User: A lone glutamate stands out among the alanines, prolines and other nonpolar residues on a helical patch of 8-oxo-dGTP diphosphatase from Pseudomonadota. That patch and a neighbouring histidine-rich strand form the site for a 94-residue minibinder.

Target: MTIHVVAGALVDDSRVLLAQRKPDAHLGGLWEFPGGKVEPGEDAGSALKRELSEEIGILVVNAEPLLAHTHHYPDKSVLLDVWTVTQWEGEPHGREGQRLAWVAAPEIPDWPLPAADAPVVAKLIASLEAKA

Starting binder: MRLSEEEVERLLEENAEIQIFEAEAGRRRLYAVSMVFKGDVRVDEELVRQLFEAAKRRAEREAGAEAEILMAVPEIGEDGRAVSLTSLFRARRR

Predicted complex (target, then binder):
Amino acid sequence: MTIHVVAGALVDDSRVLLAQRKPDAHLGGLWEFPGGKVEPGEDAGSALKRELSEEIGILVVNAEPLLAHTHHYPDKSVLLDVWTVTQWEGEPHGREGQRLAWVAAPEIPDWPLPAADAPVVAKLIASLEAKA
Amino acid sequence: MRLSEEEVERLLEENAEIQIFEAEAGRRRLYAVSMVFKGDVRVDEELVRQLFEAAKRRAEREAGAEAEILMAVPEIGEDGRAVSLTSLFRARRR
Repeated sequence: MTIHVVAGALVDDSRVLLAQRKPDAHLGGLWEFPGGKVEPGEDAGSALKRELSEEIGILVVNAEPLLAHTHHYPDKSVLLDVWTVTQWEGEPHGREGQRLAWVAAPEIPDWPLPAADAPVVAKLIASLEAKA
Repeated sequence: MRLSEEEVERLLEENAEIQIFEAEAGRRRLYAVSMVFKGDVRVDEELVRQLFEAAKRRAEREAGAEAEILMAVPEIGEDGRAVSLTSLFRARRR
């Protein structure tokens, strides 16, 4: 079974926003890119906008696909569909009590992230450092 | 537990599915190596270290260059069985 999850990497001046997973979630306490499951009948862009509004209180204005890859767990797979978000309205805040942090792209690997995020981190570092 | 490099590679060949993701922009090359275990492999701290060393060798082979580890994430079940090991490497500039 494959679950489709969208996530947004908000980029501001080569910094990327991370959110700490809620303590009761799978791999609770780790930091991640905010997002959630795509609902039946919902496209990825719509899911991204909905999830970021619900979780961090922003209205996505501009987002582009960054990387989609499948991570395998013993009894399921997750298609992790990550978008860079470069323009939004509102101030990001943890609407569900999660903590947020702005992290320089090369420092992201120093944060406790889920295994599934490693390819995304690779793409972010390469992309953002190439423009430096 | 300490295995030879040959034994580690055989263990991986028999028990794991390995994927390598390359991200390249300009002269910056990064590799994510995912090892997902399908067989029942119990690991201790030393074997985990050896498995990440094997991941490094694979990243270096792919890159044609030495690489440094940036991130290492072991996913080990409560019974000590390896679920996955995922790592991120940066290849040296040429």

How do they meet?

Advisor: The binder lays a four-stranded sheet across the target's helical patch. Every structure and binding outcome here comes from computation, not experiment.

User: Binder Glu24, on strand 1, only grazes target Ala126. Does Glu24→Gln leave affinity intact?

Advisor: Yes, predicted affinity is intact. Gln24 makes no lasting target contact, so the charge here probably matters little. The starting binder remains the working design.

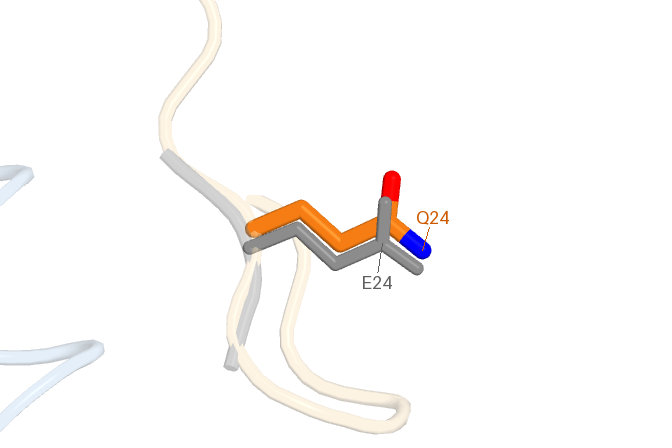
Glu24→Gln, with the old side chain gray and the new one orange; target residues, blue in the close-ups, are too distant to appear here. Each close-up shows one of several predicted models, with close polar atoms joined by dashes; the description keeps to bonds found in a majority of the models.

User: Binder Leu30 rests on target Ala122, Ile125 and Ala126, binder Ala32 on target Ala118 and Pro119, and binder Leu70 on target Pro109. Would Leu30→Phe, Ala32→Asp and Leu70→Glu make the binder better?

Advisor: Probably not; it looks far worse. No reliable binding arrangement emerges. Putting carboxylates against nonpolar surface is a plausible cause, as is the bulkier ring, but their effects cannot be separated.

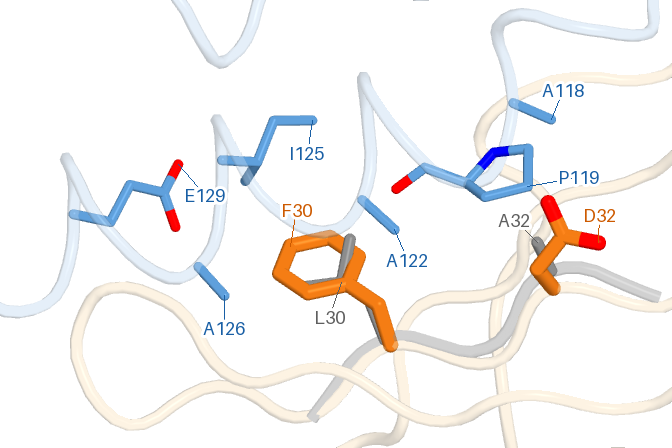
Ala32→Asp and Leu30→Phe, overlaid on the working design's pose beside target Ala118, Pro119, Ala122 and Ile125.

User: Binder Val36, on strand 2, touches target His72. Is Val36→Glu likely to strengthen binding?

Advisor: No, it is predicted to be neutral. Glu36 keeps that contact and hydrogen-bonds to the His72 backbone, while binder Glu75 gains a bond to target His71. The cost of stripping water from a carboxylate may cancel the gain. The mutation is set aside.

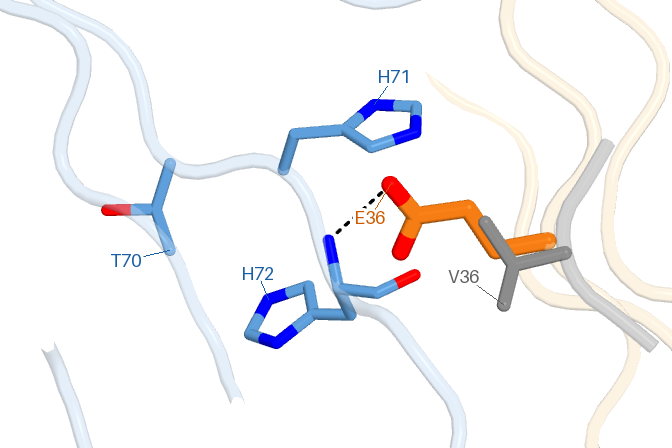
Val36→Glu beside target Thr70, His71 and His72.

User: Binder Ala23 touches target Ala122, binder Arg28 forms a salt bridge with target Glu129, and binder Leu88 covers target Val121 and Ala122. Do Ala23→Asp, Arg28→Asn and Leu88→Asp leave affinity intact?

Advisor: No, predicted affinity drops sharply, and the binder cannot be placed with confidence. Burying negative charges around target Ala122 is a likely problem, though no single mutation can be blamed.

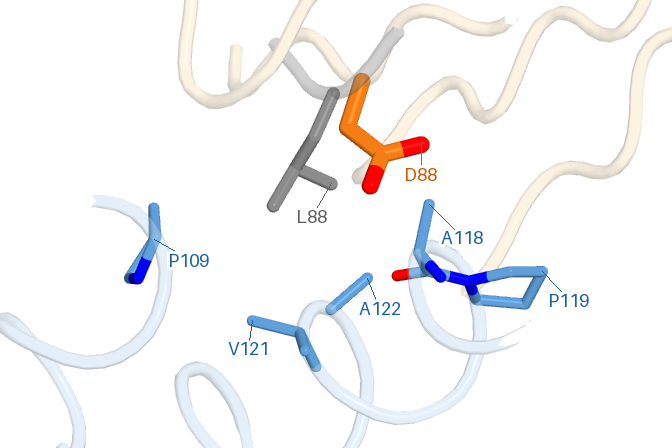
Leu88→Asp, overlaid on the working design's pose near target Ala118, Val121 and Ala122.

User: Would Leu30→Ala alone, shortening the strand 2 side chain that lies on target Ala122, Ile125 and Ala126, make the binder better?

Advisor: Probably not; the prediction is much worse. Ala30 reaches only target Ala122, and binder Glu75 loses its contact with target Ala115. This stretch of helix has small side chains, so the binder probably has to supply the nonpolar bulk that fills the gap.

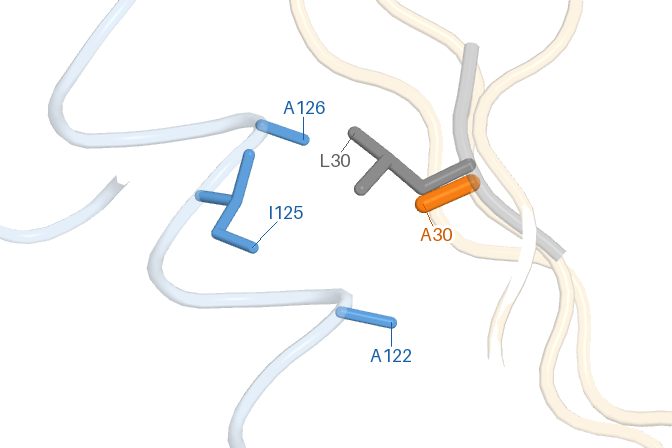
Leu30→Ala facing target Ala122, Ile125 and Ala126.

User: Binder Gln19 brushes target Thr70 and His72, binder Val36 touches target His72, and binder Val83 meets target Pro74. Are Gln19→Lys, Val36→Glu and Val83→Leu likely to strengthen binding?

Advisor: Yes, likely: predicted binding improves, and all three enter the working design. Lys19 hydrogen-bonds to the backbone of target Thr70. Glu36 lies against target His71 and His72, bonding to the latter's backbone, and Leu83 spans target Tyr73 and Pro74. Binder Glu75 also gains a bond to target Tyr73.

Longer side chains seem to reach the target's strand better. Since Val36→Glu alone is neutral, the gain apparently needs at least one of its companions.

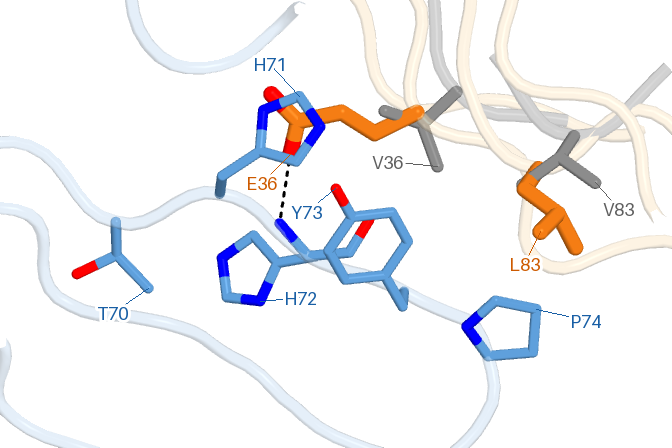
Val36→Glu and Val83→Leu along the target stretch from Thr70 to Pro74.

User: Does Lys19→Trp, replacing the strand 1 residue that bonds to the backbone of target Thr70, leave affinity intact?

Advisor: No, computed affinity drops. Trp19 settles against target His69 and Pro119 without that bond, and binder Phe21 trades target His69 for Leu67 and Ala122. The added ring apparently fails to repay the lost bond and the rearranged packing.

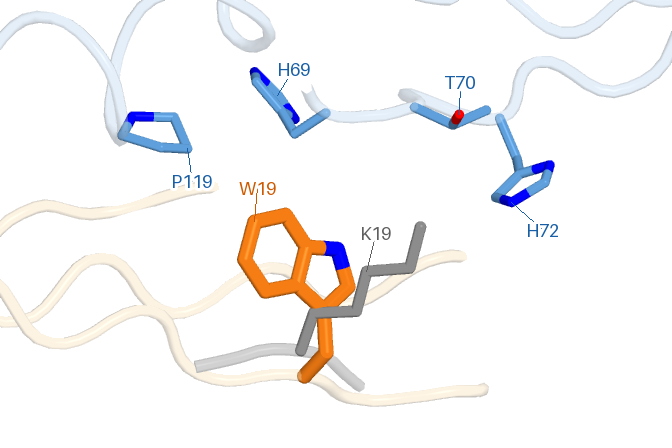
Lys19→Trp with target His69, Thr70, His72 and Pro119.

User: Binder Ala32 sits on target Ala118 and Pro119, binder Phe37 skims target Pro74, and binder Thr86 touches target Ala115. Would Ala32→Ser, Phe37→Ala and Thr86→Tyr make the binder better?

Advisor: Probably not; it looks far worse, with no dependable model of the complex. Tyrosine may crowd a close fit, serine may bury a hydroxyl, or losing phenylalanine may loosen the binder's fold.

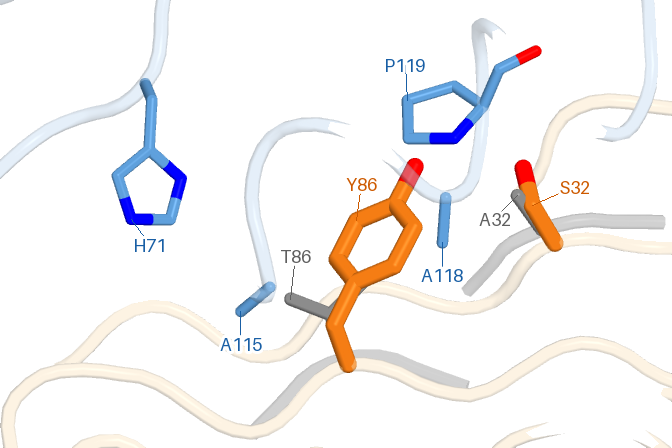
Thr86→Tyr and Ala32→Ser near target His71, Ala115, Ala118 and Pro119.

User: Binder Leu30 now covers target Ala122 and Ile125, binder Glu36 engages target His71 and His72, and binder Glu75 meets target Tyr73 and Ala115. Are Leu30→Val, Glu36→Val and Glu75→Asp likely to strengthen binding?

Advisor: No, they are predicted to weaken it greatly. The binder shifts, and although Val30 still touches the target helix, Val36 and Asp75 have no stable partners. Binder Lys19 also loses its bond to target Thr70. The shorter side chains probably cannot hold the target's strand.

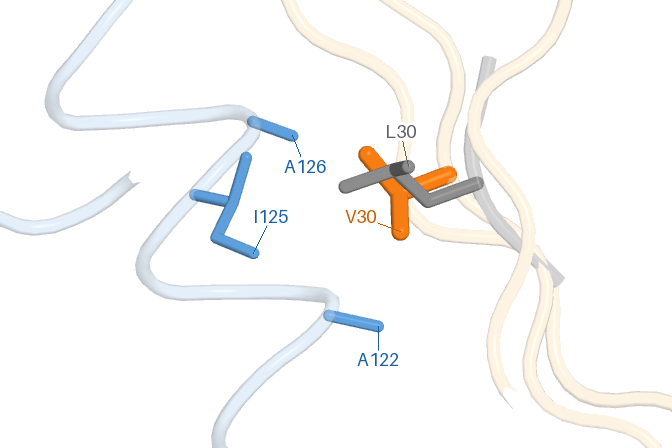
Leu30→Val opposite target Ala122, Ile125 and Ala126.

User: Binder Arg28, on strand 2, leans on target Glu129 and pairs with its charge. Does Arg28→Leu leave affinity intact?

Advisor: No, predicted affinity actually increases, and Leu28 joins the working design. It still touches target Glu129 and now reaches Ile125, while binder Ala25 also gains contact with that glutamate. An exposed salt bridge is often worth little in water, so extending the nonpolar patch may be the better trade.

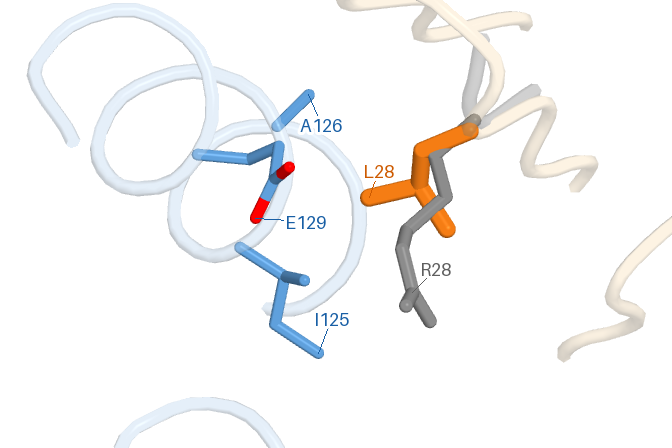
Arg28→Leu beside target Ile125, Ala126 and Glu129.

User: Binder Phe21 lies on target His69 and Pro119, binder Glu36 on target His71 and His72, and binder Leu70 on target Pro109. Would Phe21→Leu, Glu36→Ile and Leu70→Ile make the binder better?

Advisor: Probably not; it looks worse. Leu21 meets target Leu67 and Lys123 instead, Ile36 hardly reaches the histidines, and Ile70 keeps target Pro109. Binder Glu75 loses its hydrogen bonds to target Tyr73 and the Ala115 backbone, though it gains one to His71. The contacts suggest positions 21 and 36 matter more than 70, without isolating either.

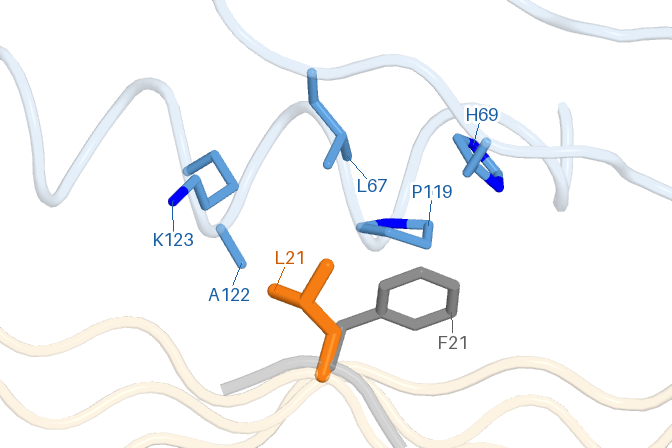
Phe21→Leu among target Leu67, His69, Pro119 and Lys123.

User: Binder Glu36 bonds to the backbone of target His72, binder Ala72 has no regular target partner, and binder Leu83 covers target Tyr73 and Pro74. Are Glu36→Val, Ala72→Gln and Leu83→Val likely to strengthen binding?

Advisor: No, they are expected to weaken it. Val36 merely grazes target His72, Val83 keeps only target Pro74, and binder Gln72 stays out of contact. Binder Glu75 again loses its bonds to target Tyr73 and Ala115, so Glu36 and Leu83 may help seat this end of the sheet.

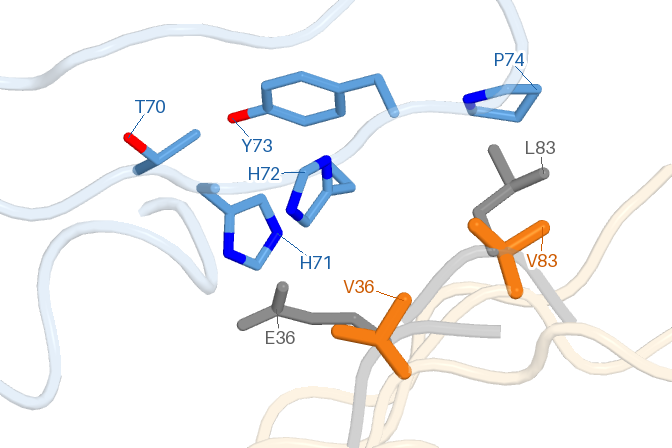
Glu36→Val and Leu83→Val with target His71, His72, Tyr73 and Pro74.

User: Binder Glu24 still just skims target Ala126. Does Glu24→Gln leave the affinity of the current working design intact?

Advisor: Yes, modelled affinity is about the same. Gln24 makes the same glancing contact, as befits a peripheral position, and the working design keeps Glu24.

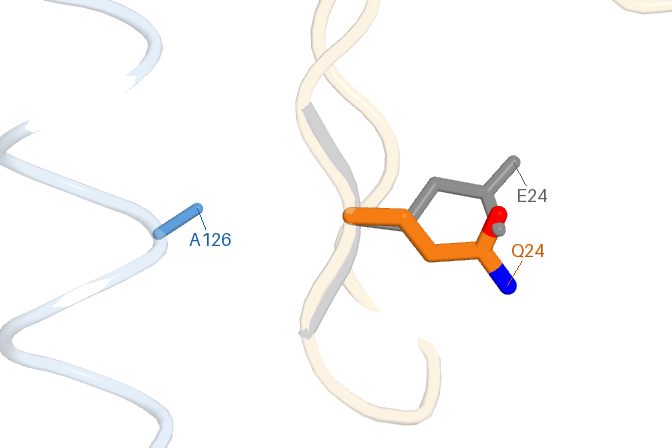
Glu24→Gln near target Ala126.

User: Binder Glu75, on strand 3, lies against target Tyr73 and Ala115, hydrogen-bonding to the tyrosine and to the alanine's backbone. Would Glu75→Gln make the binder better?

Advisor: Probably not; the prediction is worse. Gln75 still touches target Tyr73 but makes neither bond. The side chains are similar in length, so the likely difference is that a carboxylate accepts hydrogen bonds on both oxygens, whereas the amide replaces one with a donor.

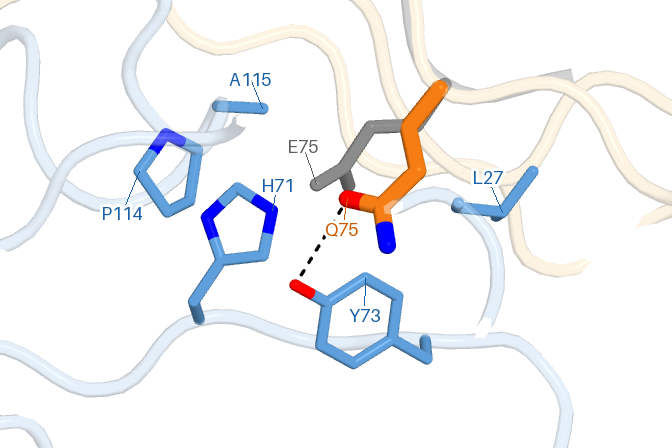
Glu75→Gln with target His71, Tyr73, Pro114 and Ala115.

User: Binder Ala25 touches target Ala126, Glu129 and Ala130, binder Ser34 brushes target His71, and binder Glu36 engages target His71 and His72. Are Ala25→Phe, Ser34→Thr and Glu36→Gln likely to strengthen binding?

Advisor: No, predicted binding is far weaker. Phe25 loses target Ala126, Thr34 meets target Pro119, and Gln36 bonds to the backbone of target Thr70 and His72. Binder Lys19 and Glu75 lose their respective bonds to target Thr70 and Tyr73. Added bulk may unsettle the sheet, but these mixed changes do not fully explain so large a drop.

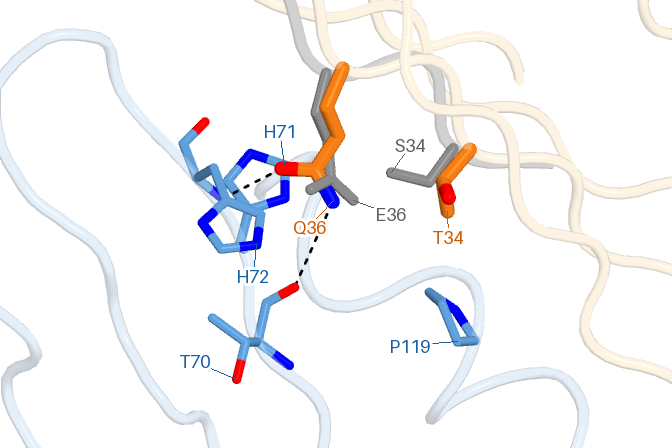
Glu36→Gln and Ser34→Thr near target Thr70, His71, His72 and Pro119.

User: Binder Glu45 on helix 2, Ala67 on strand 3 and Phe89 on strand 4 have no persistent target contacts. Do Glu45→Arg, Ala67→Val and Phe89→Tyr leave affinity intact?

Advisor: Yes, computed affinity is essentially unchanged, probably because the new side chains also stay off the interface. None is carried forward.

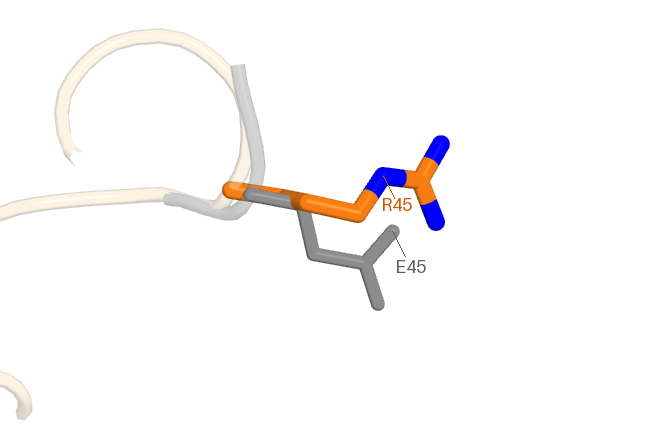
Glu45→Arg, with no target residue near enough to be drawn.

User: Which design is best across the trials?

Advisor: The one carrying Gln19→Lys, Arg28→Leu, Val36→Glu and Val83→Leu. It is predicted to bind far better than the start, with a confidently modelled interface.

Final binder: MRLSEEEVERLLEENAEIKIFEAEAGRLRLYAVSMEFKGDVRVDEELVRQLFEAAKRRAEREAGAEAEILMAVPEIGEDGRALSLTSLFRARRR

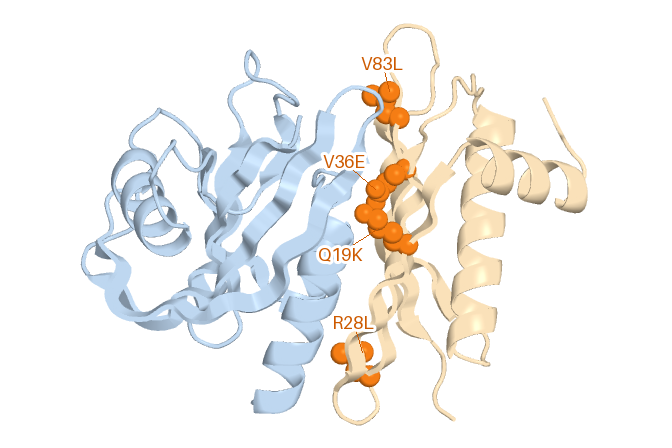
The whole final complex, with the target pale blue, the binder pale orange and the side chains that differ from the start as orange spheres.

User: What does this target want from a binder?

Advisor: Over the target's helical patch, the predictions favor a close nonpolar fit. Binder Leu28, Leu30 and Leu88 cover the area around target Ala122 and Ile125, flanked by binder Phe21, Leu70 and Met71, with small residues at binder positions 23, 25, 32 and 86. Single mutations directly support the leucines at 28 and 30; the rest is inferred from contacts and combined mutations.

Along the target's strand, they favor reach and hydrogen bonding: binder Lys19 to the backbone of target Thr70, binder Glu36 to that of target His72, and binder Glu75 to target Tyr73 and the Ala115 backbone. Binder Leu83 adds nonpolar cover for target Tyr73 and Pro74. Glu36 appears to help only in combination.

The predictions argue against alanine at binder position 30, tryptophan at 19 and glutamine at 75. Less directly, they also disfavor carboxylates facing the nonpolar patch, large rings in place of small interface residues, and shorter side chains opposite the target's strand.